Designing a helical minibinder for a YhcH/YjgK/YiaL family protein

A phenylalanine sits on a strand of this target, a YhcH/YjgK/YiaL family protein from Bacteroidales, flanked by loops bearing charged residues. The starting binder lays two helices across this site. All structures and binding effects here are computed predictions, not experimental findings.

Target: MIIDTIENLGKYVALNPLFADVVEFLKNNDFQAIEEGKHFIKDKDLFVNIQVAKGKTQEAAVLETHIEMIDIQIPITCEETFGYTPLCDLPDFEYNAEKDITKYGDTKAQTYVTVKPGQFVIFFPQDGHAPCIINQPEIKKAIFKVKA

Starting binder: GSEEERERRRERQRAMNEAQKEMLRLARAEIRRRGGDLTNEEKQDIRDYYYDRMMREIDRRFQ

Computed backbone of the complex, before any changes:
Amino acid sequence: MIIDTIENLGKYVALNPLFADVVEFLKNNDFQAIEEGKHFIKDKDLFVNIQVAKGKTQEAAVLETHIEMIDIQIPITCEETFGYTPLCDLPDFEYNAEKDITKYGDTKAQTYVTVKPGQFVIFFPQDGHAPCIINQPEIKKAIFKVKA
Amino acid sequence: GSEEERERRRERQRAMNEAQKEMLRLARAEIRRRGGDLTNEEKQDIRDYYYDRMMREIDRRFQ
Repeated sequence: MIIDTIENLGKYVALNPLFADVVEFLKNNDFQAIEEGKHFIKDKDLFVNIQVAKGKTQEAAVLETHIEMIDIQIPITCEETFGYTPLCDLPDFEYNAEKDITKYGDTKAQTYVTVKPGQFVIFFPQDGHAPCIINQPEIKKAIFKVKA
Repeated sequence: GSEEERERRRERQRAMNEAQKEMLRLARAEIRRRGGDLTNEEKQDIRDYYYDRMMREIDRRFQ
């Protein structure tokens, strides 16, 4: 898991070459103004979900992991808190290959981290995360999906 | 890859750029038609449906 400012995202391109395409997208687009939807960026390897998501309480938020894709999540309208638990500490739940997701039901997160507008969080396949914990009814955010 | 393979990938990318506006319009219209009570997952399922439809259409053109 990496949390940093958007200006620093380019420091991490050695971890995955497609991170350079995310940096370029953020540079060339006013992503805060992009309409809701699933926007492709580079064939099947890189897309962004721009969404207005309903908030959850900390108790209601559900841990999830992804195998095929890396998340780069950027809150837009308010700060977002994420539950976090490393994959090695998660129970063995069934992977949904069609949606590239495992959901961990009532499993409680070990740690909570807060990401502000102007920051990003990277969740790799080993990063269990419970999204959408906010202090208001909804949040607009960008979720880049990057092929691992 | 060869220069021919790179040009094919670029052409595919351009076709996806052209098609995505219609795919986004259809997904947004479907979400709006179903009203305001959809869960986060239900909205994402609709977006995924139209995105996957676009990808299948592009795959047919560039197989």

Each design is compared with the parent sequence, the best so far, and replaces it only if predicted to bind better. Residues are the binder's unless assigned to the target.

Problem 1. Q44, on helix 2, hydrogen-bonds to target N49. True or false: Q44R is predicted to bind less tightly than the parent sequence.

Solution. True, by a wide margin. Arginine bonds to target Q51 instead, perhaps being too long to keep the original partner.

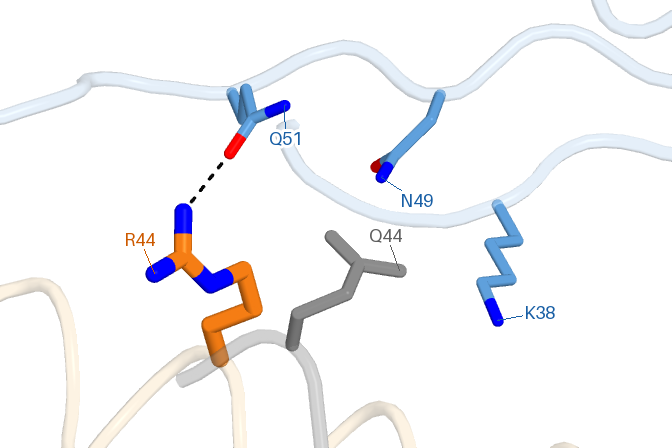
Q44R near target K38, N49 and Q51, with the old side chain gray, the new one orange and target residues blue. Only one of the repeated predictions is pictured each time, with dashes for its possible hydrogen bonds; the description keeps to bonds found in a majority of the models.

Problem 2. R28, on helix 1, packs against target E35 and forms a salt bridge with it; E41, on helix 2, has no steady contact. Would R28M with E41R be preferred for engaging the target?

Solution. No, the parent is predicted to bind far better. The variant cannot be placed reliably. Losing the salt bridge may matter, but the substitutions are not tested separately.

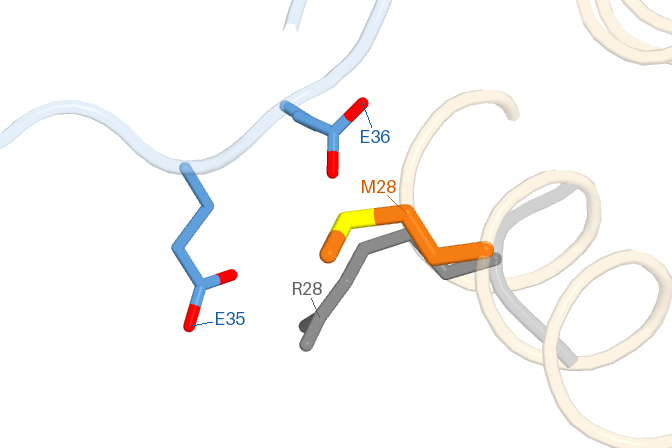
R28M, overlaid on the parent's pose, near target E35 and E36.

Problem 3. Q20, on helix 1, rests against target F40. The budget covers only variants that improve binding. Does Q20M qualify?

Solution. It doesn't; predicted binding falls sharply, and the pose becomes uncertain. Methionine is similar in length, so glutamine's polar amide may be what counts.

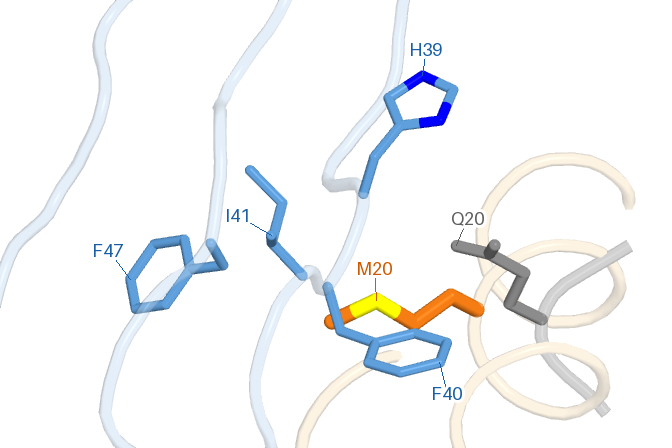
Q20M, overlaid on the parent's pose, near target H39, F40 and I41.

Problem 4. L24, on helix 1, lies against target H39. Does binding get worse or better with L24F?

Solution. Most likely neither, the model says. The ring touches target E35, G37 and H39, but covering this largely polar patch apparently adds little.

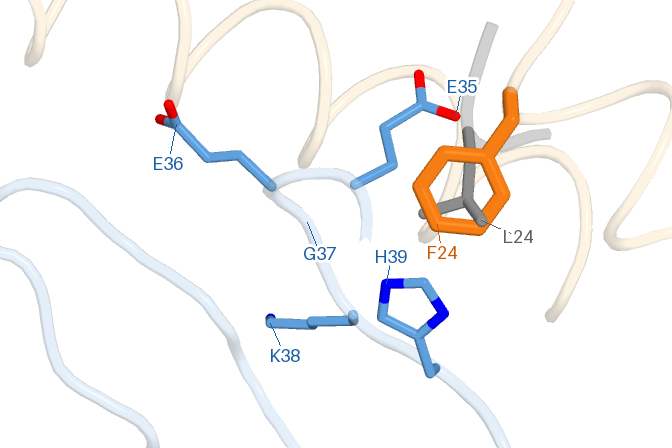
L24F beside target E35 through H39.

Problem 5. Q20 still contacts target F40. Label Q20Y as gain, loss or neutral for binding.

Solution. A large predicted loss, with no dependable pose. A bulky ring may not fit here, even one with a polar tip.

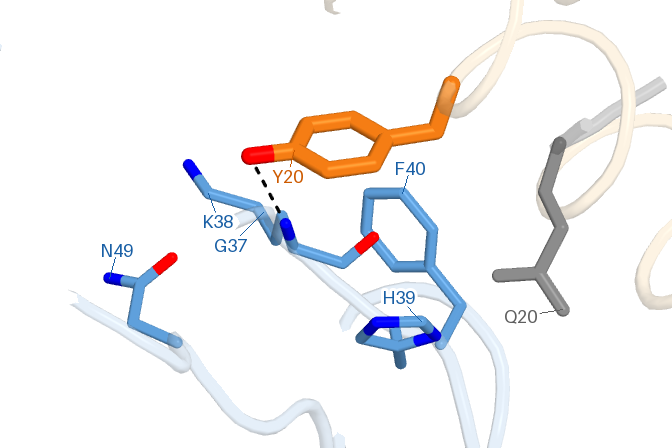
Q20Y near target K38, H39 and F40.

Problem 6. D59, late in helix 2, forms a salt bridge with target K44. True or false: D59N is expected to weaken binding.

Solution. True, and greatly. Neutral asparagine makes no lasting contact, and R12 and M16 stop packing against target D43. The charge pair probably steadies this end of the interface.

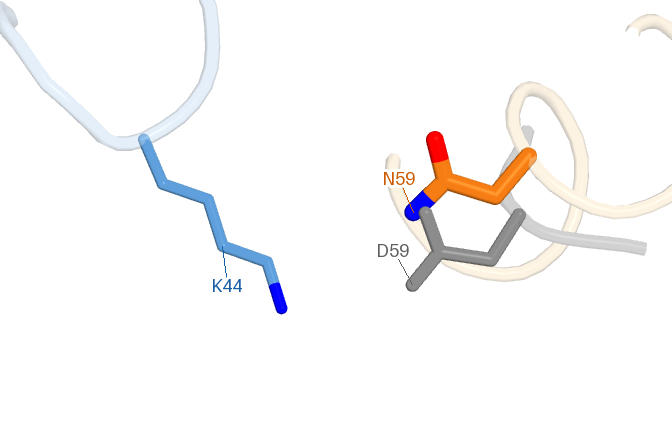
D59N near target K44.

Problem 7. M55, on helix 2, packs against target K44. Would M55F be preferred over the parent sequence?

Solution. Yes, it is predicted to bind better, and M55F is carried forward. The ring meets both target F40 and K44, plausibly suiting an aromatic neighbor and a lysine's hydrocarbon stem. Q13, N40 and Y51 gain hydrogen bonds to the target backbone, though D59's salt bridge and L24's packing lapse.

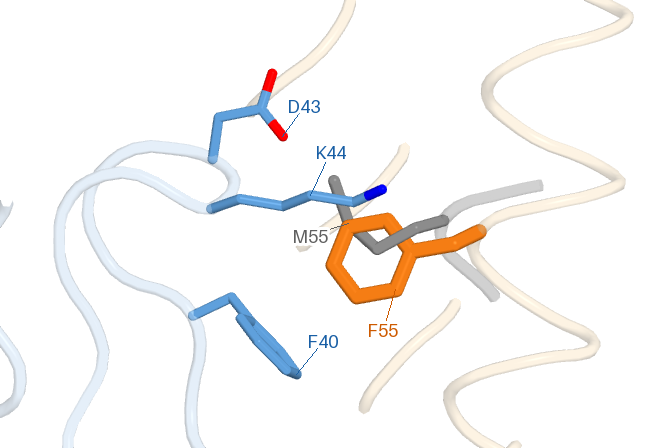
M55F near target F40, D43 and K44.

Problem 8. L24 now only grazes target E35 through H39. If only improvements are funded, does L24F qualify in this parent?

Solution. It doesn't; predicted binding is flat. The ring again reaches target E35, G37 and H39 without evident benefit.

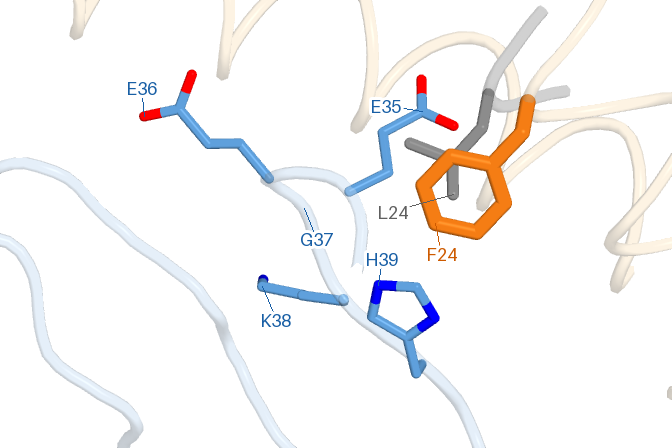
L24F alongside target E35 through H39.

Problem 9. Y51, on helix 2, packs against target K38 and F40 and hydrogen-bonds to that lysine's backbone. Is binding worse or better with Y51F?

Solution. Worse, according to the prediction. The ring keeps both packing partners, so the missing hydroxyl and its bond are the likely cause. N40 also loses its bond to target V52.

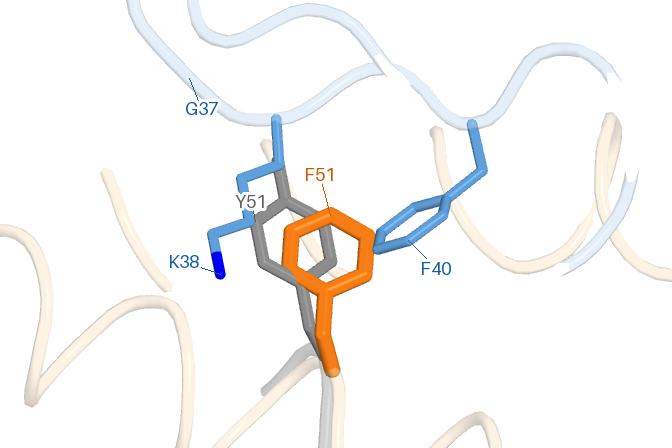
Y51F near target G37, K38 and F40.

Problem 10. R12, on helix 1, packs and forms a salt bridge with target D43; D59 currently has no steady partner. Label R12E with D59S as gain, loss or neutral.

Solution. A heavy predicted loss, leaving no trustworthy pose. Glutamate would face a like charge on target D43, although D59S may share the blame.

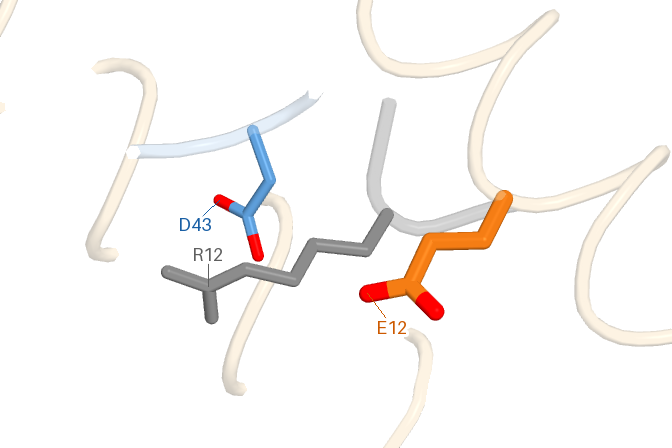
R12E near target D43.

Problem 11. R47, on helix 2, lies against target E36 in a salt bridge, while D59 remains unpaired. True or false: R47Q with D59T should bind less tightly.

Solution. True, far less tightly in the model. Glutamine merely brushes target E36, G37 and N49, and threonine finds no steady partner. The lost charge pair is a plausible cause, but neither substitution is isolated.

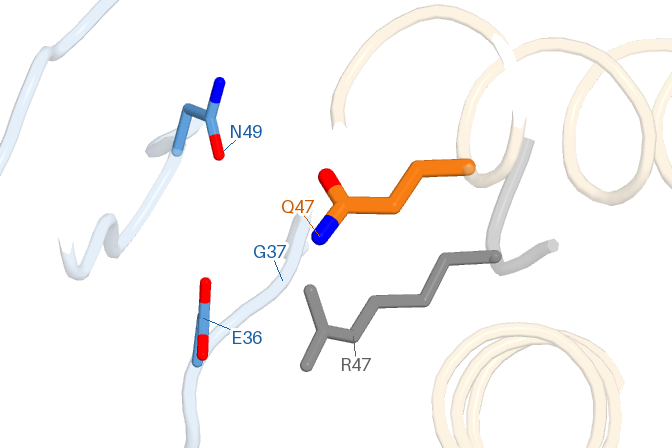
R47Q near target E36, G37 and N49.

Problem 12. Q13, on helix 1, hydrogen-bonds to the backbone of target F40 and D43. N40, on helix 2, packs against target V52 and bonds to its backbone. Would Q13E with N40H be preferred?

Solution. No, predicted binding strongly favors the parent. E13 forms a salt bridge with target K42, and H40 bonds to target E36. These contacts apparently cannot replace the backbone bonds, though either substitution could be responsible.

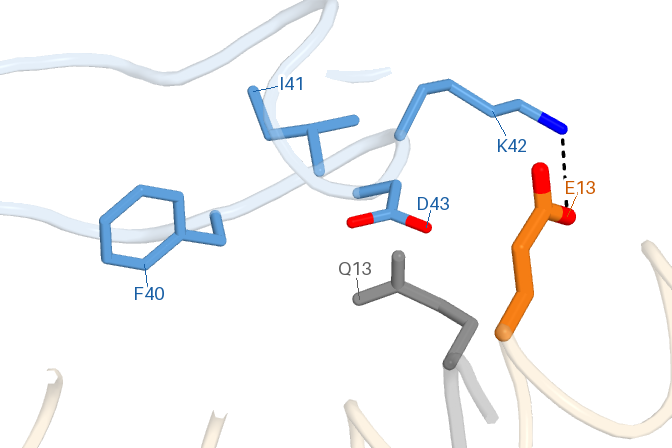
Q13E near target F40 through D43.

Problem 13. N40 still packs against target V52 and bonds to its backbone. On a budget reserved for improvements, does N40W qualify?

Solution. It qualifies; predicted binding rises, and N40W joins the parent sequence. Tryptophan spreads over target E36, N49, I50 and Q51, and this broad coverage probably outweighs the lost bond. K43 gains a salt bridge with target E36, and Q44 bonds to target N49.

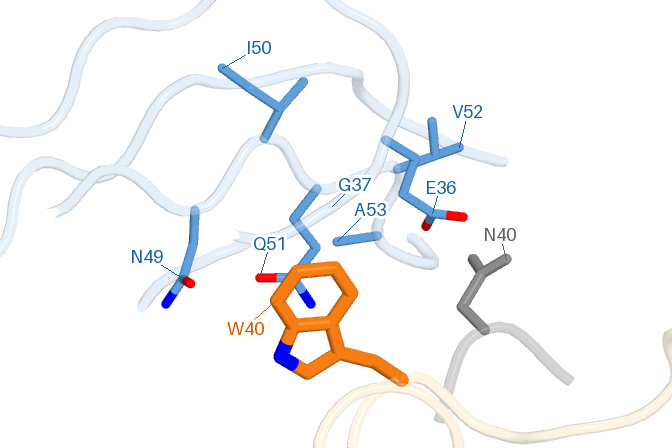
N40W near target E36, N49, I50, Q51 and V52.

Problem 14. On helix 1, M16 packs against target F40 and D43, while K21 has no steady contact. Does binding get worse or better with M16I and K21E together?

Solution. Better, by the model's estimate, and both are kept. I16 touches only target D43, E21 has no steady partner, and R12 gains packing against target D43. The contacts do not clearly explain the gain or show which substitution earns it.

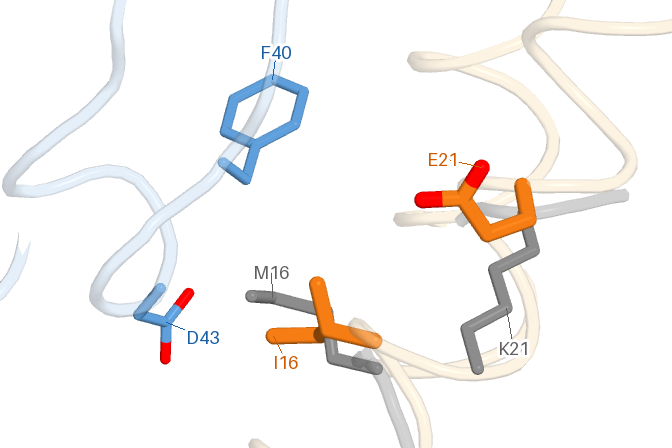
M16I and K21E, with target F40 and D43.

Problem 15. Q20 now both packs against target F40 and hydrogen-bonds to its backbone. Label Q20F as gain, loss or neutral.

Solution. A steep predicted loss. The ring contacts target H39 and F40 but cannot make that bond, and Q13 and R28 lose contacts too. Like methionine and tyrosine, it lacks the amide this position seems to need.

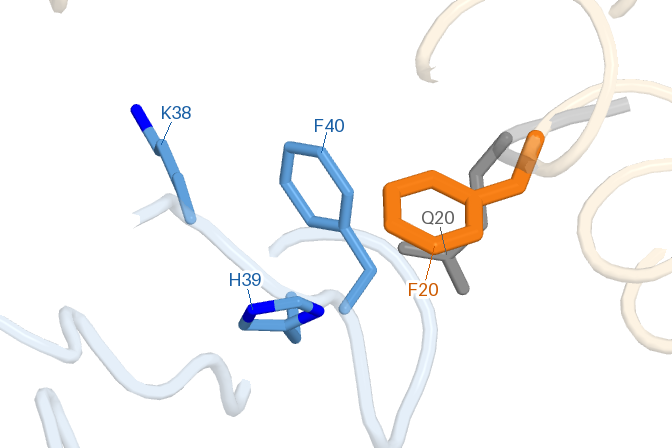
Q20F near target K38, H39 and F40.

Problem 16. L24 only skims target H39 in this parent. True or false: L24F is predicted to bind less tightly.

Solution. True. The ring makes its usual contacts with target E35, G37 and H39, but W40 slips off target E36 and N49, and R28 loses a bond to the backbone of target E36. Bulk tolerated earlier may now disturb the tryptophan's fit, so L24 stays.

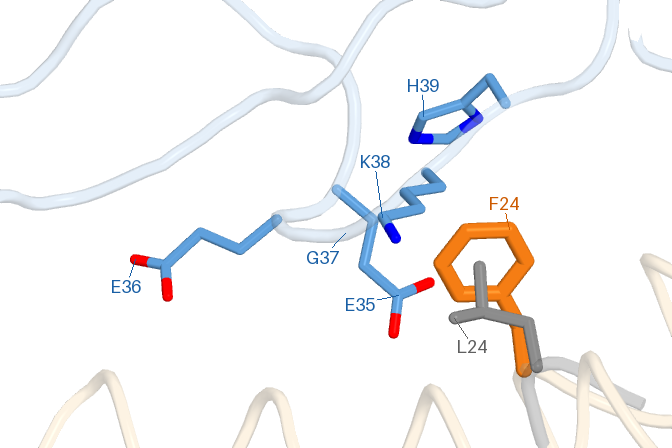
L24F next to target E35 through H39.

The best design carries M16I, K21E, N40W and M55F. It has a confidently modelled interface and is predicted to bind far better than the start.

Final binder: GSEEERERRRERQRAINEAQEEMLRLARAEIRRRGGDLTWEEKQDIRDYYYDRMFREIDRRFQ

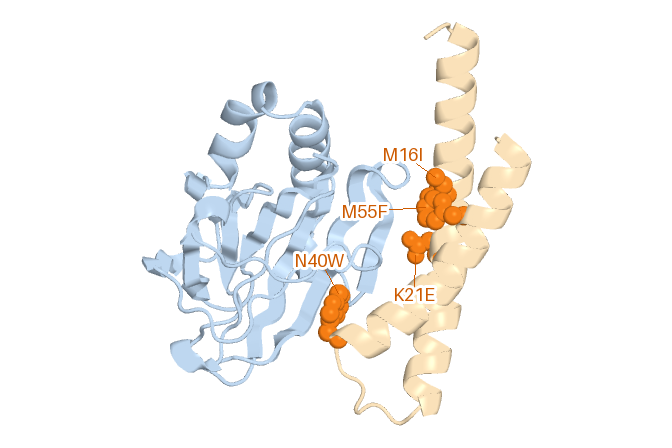
The final complex, with the target pale blue, the binder pale orange and substituted side chains as orange spheres.

The predictions favor aromatic side chains on helix 2: tryptophan at 40 over target N49 through Q51, phenylalanine at 55 against target F40 and K44, and tyrosine at 51, whose hydroxyl reaches the target backbone. They favor glutamine at 20 for the backbone of target F40 and at 44 for target N49, and probably at 13 too.

Complementary charges surround these contacts. R12 pairs with target D43, R28 with target E35, and K43 and R47 with target E36, while D45, D48 and D59 meet target K99, K38 and K44, respectively. Of these, only D59 is tested alone. The predictions argue against breaking such pairs, trading Q20 for hydrophobic bulk, putting arginine at 44, or enlarging L24 merely to add contact.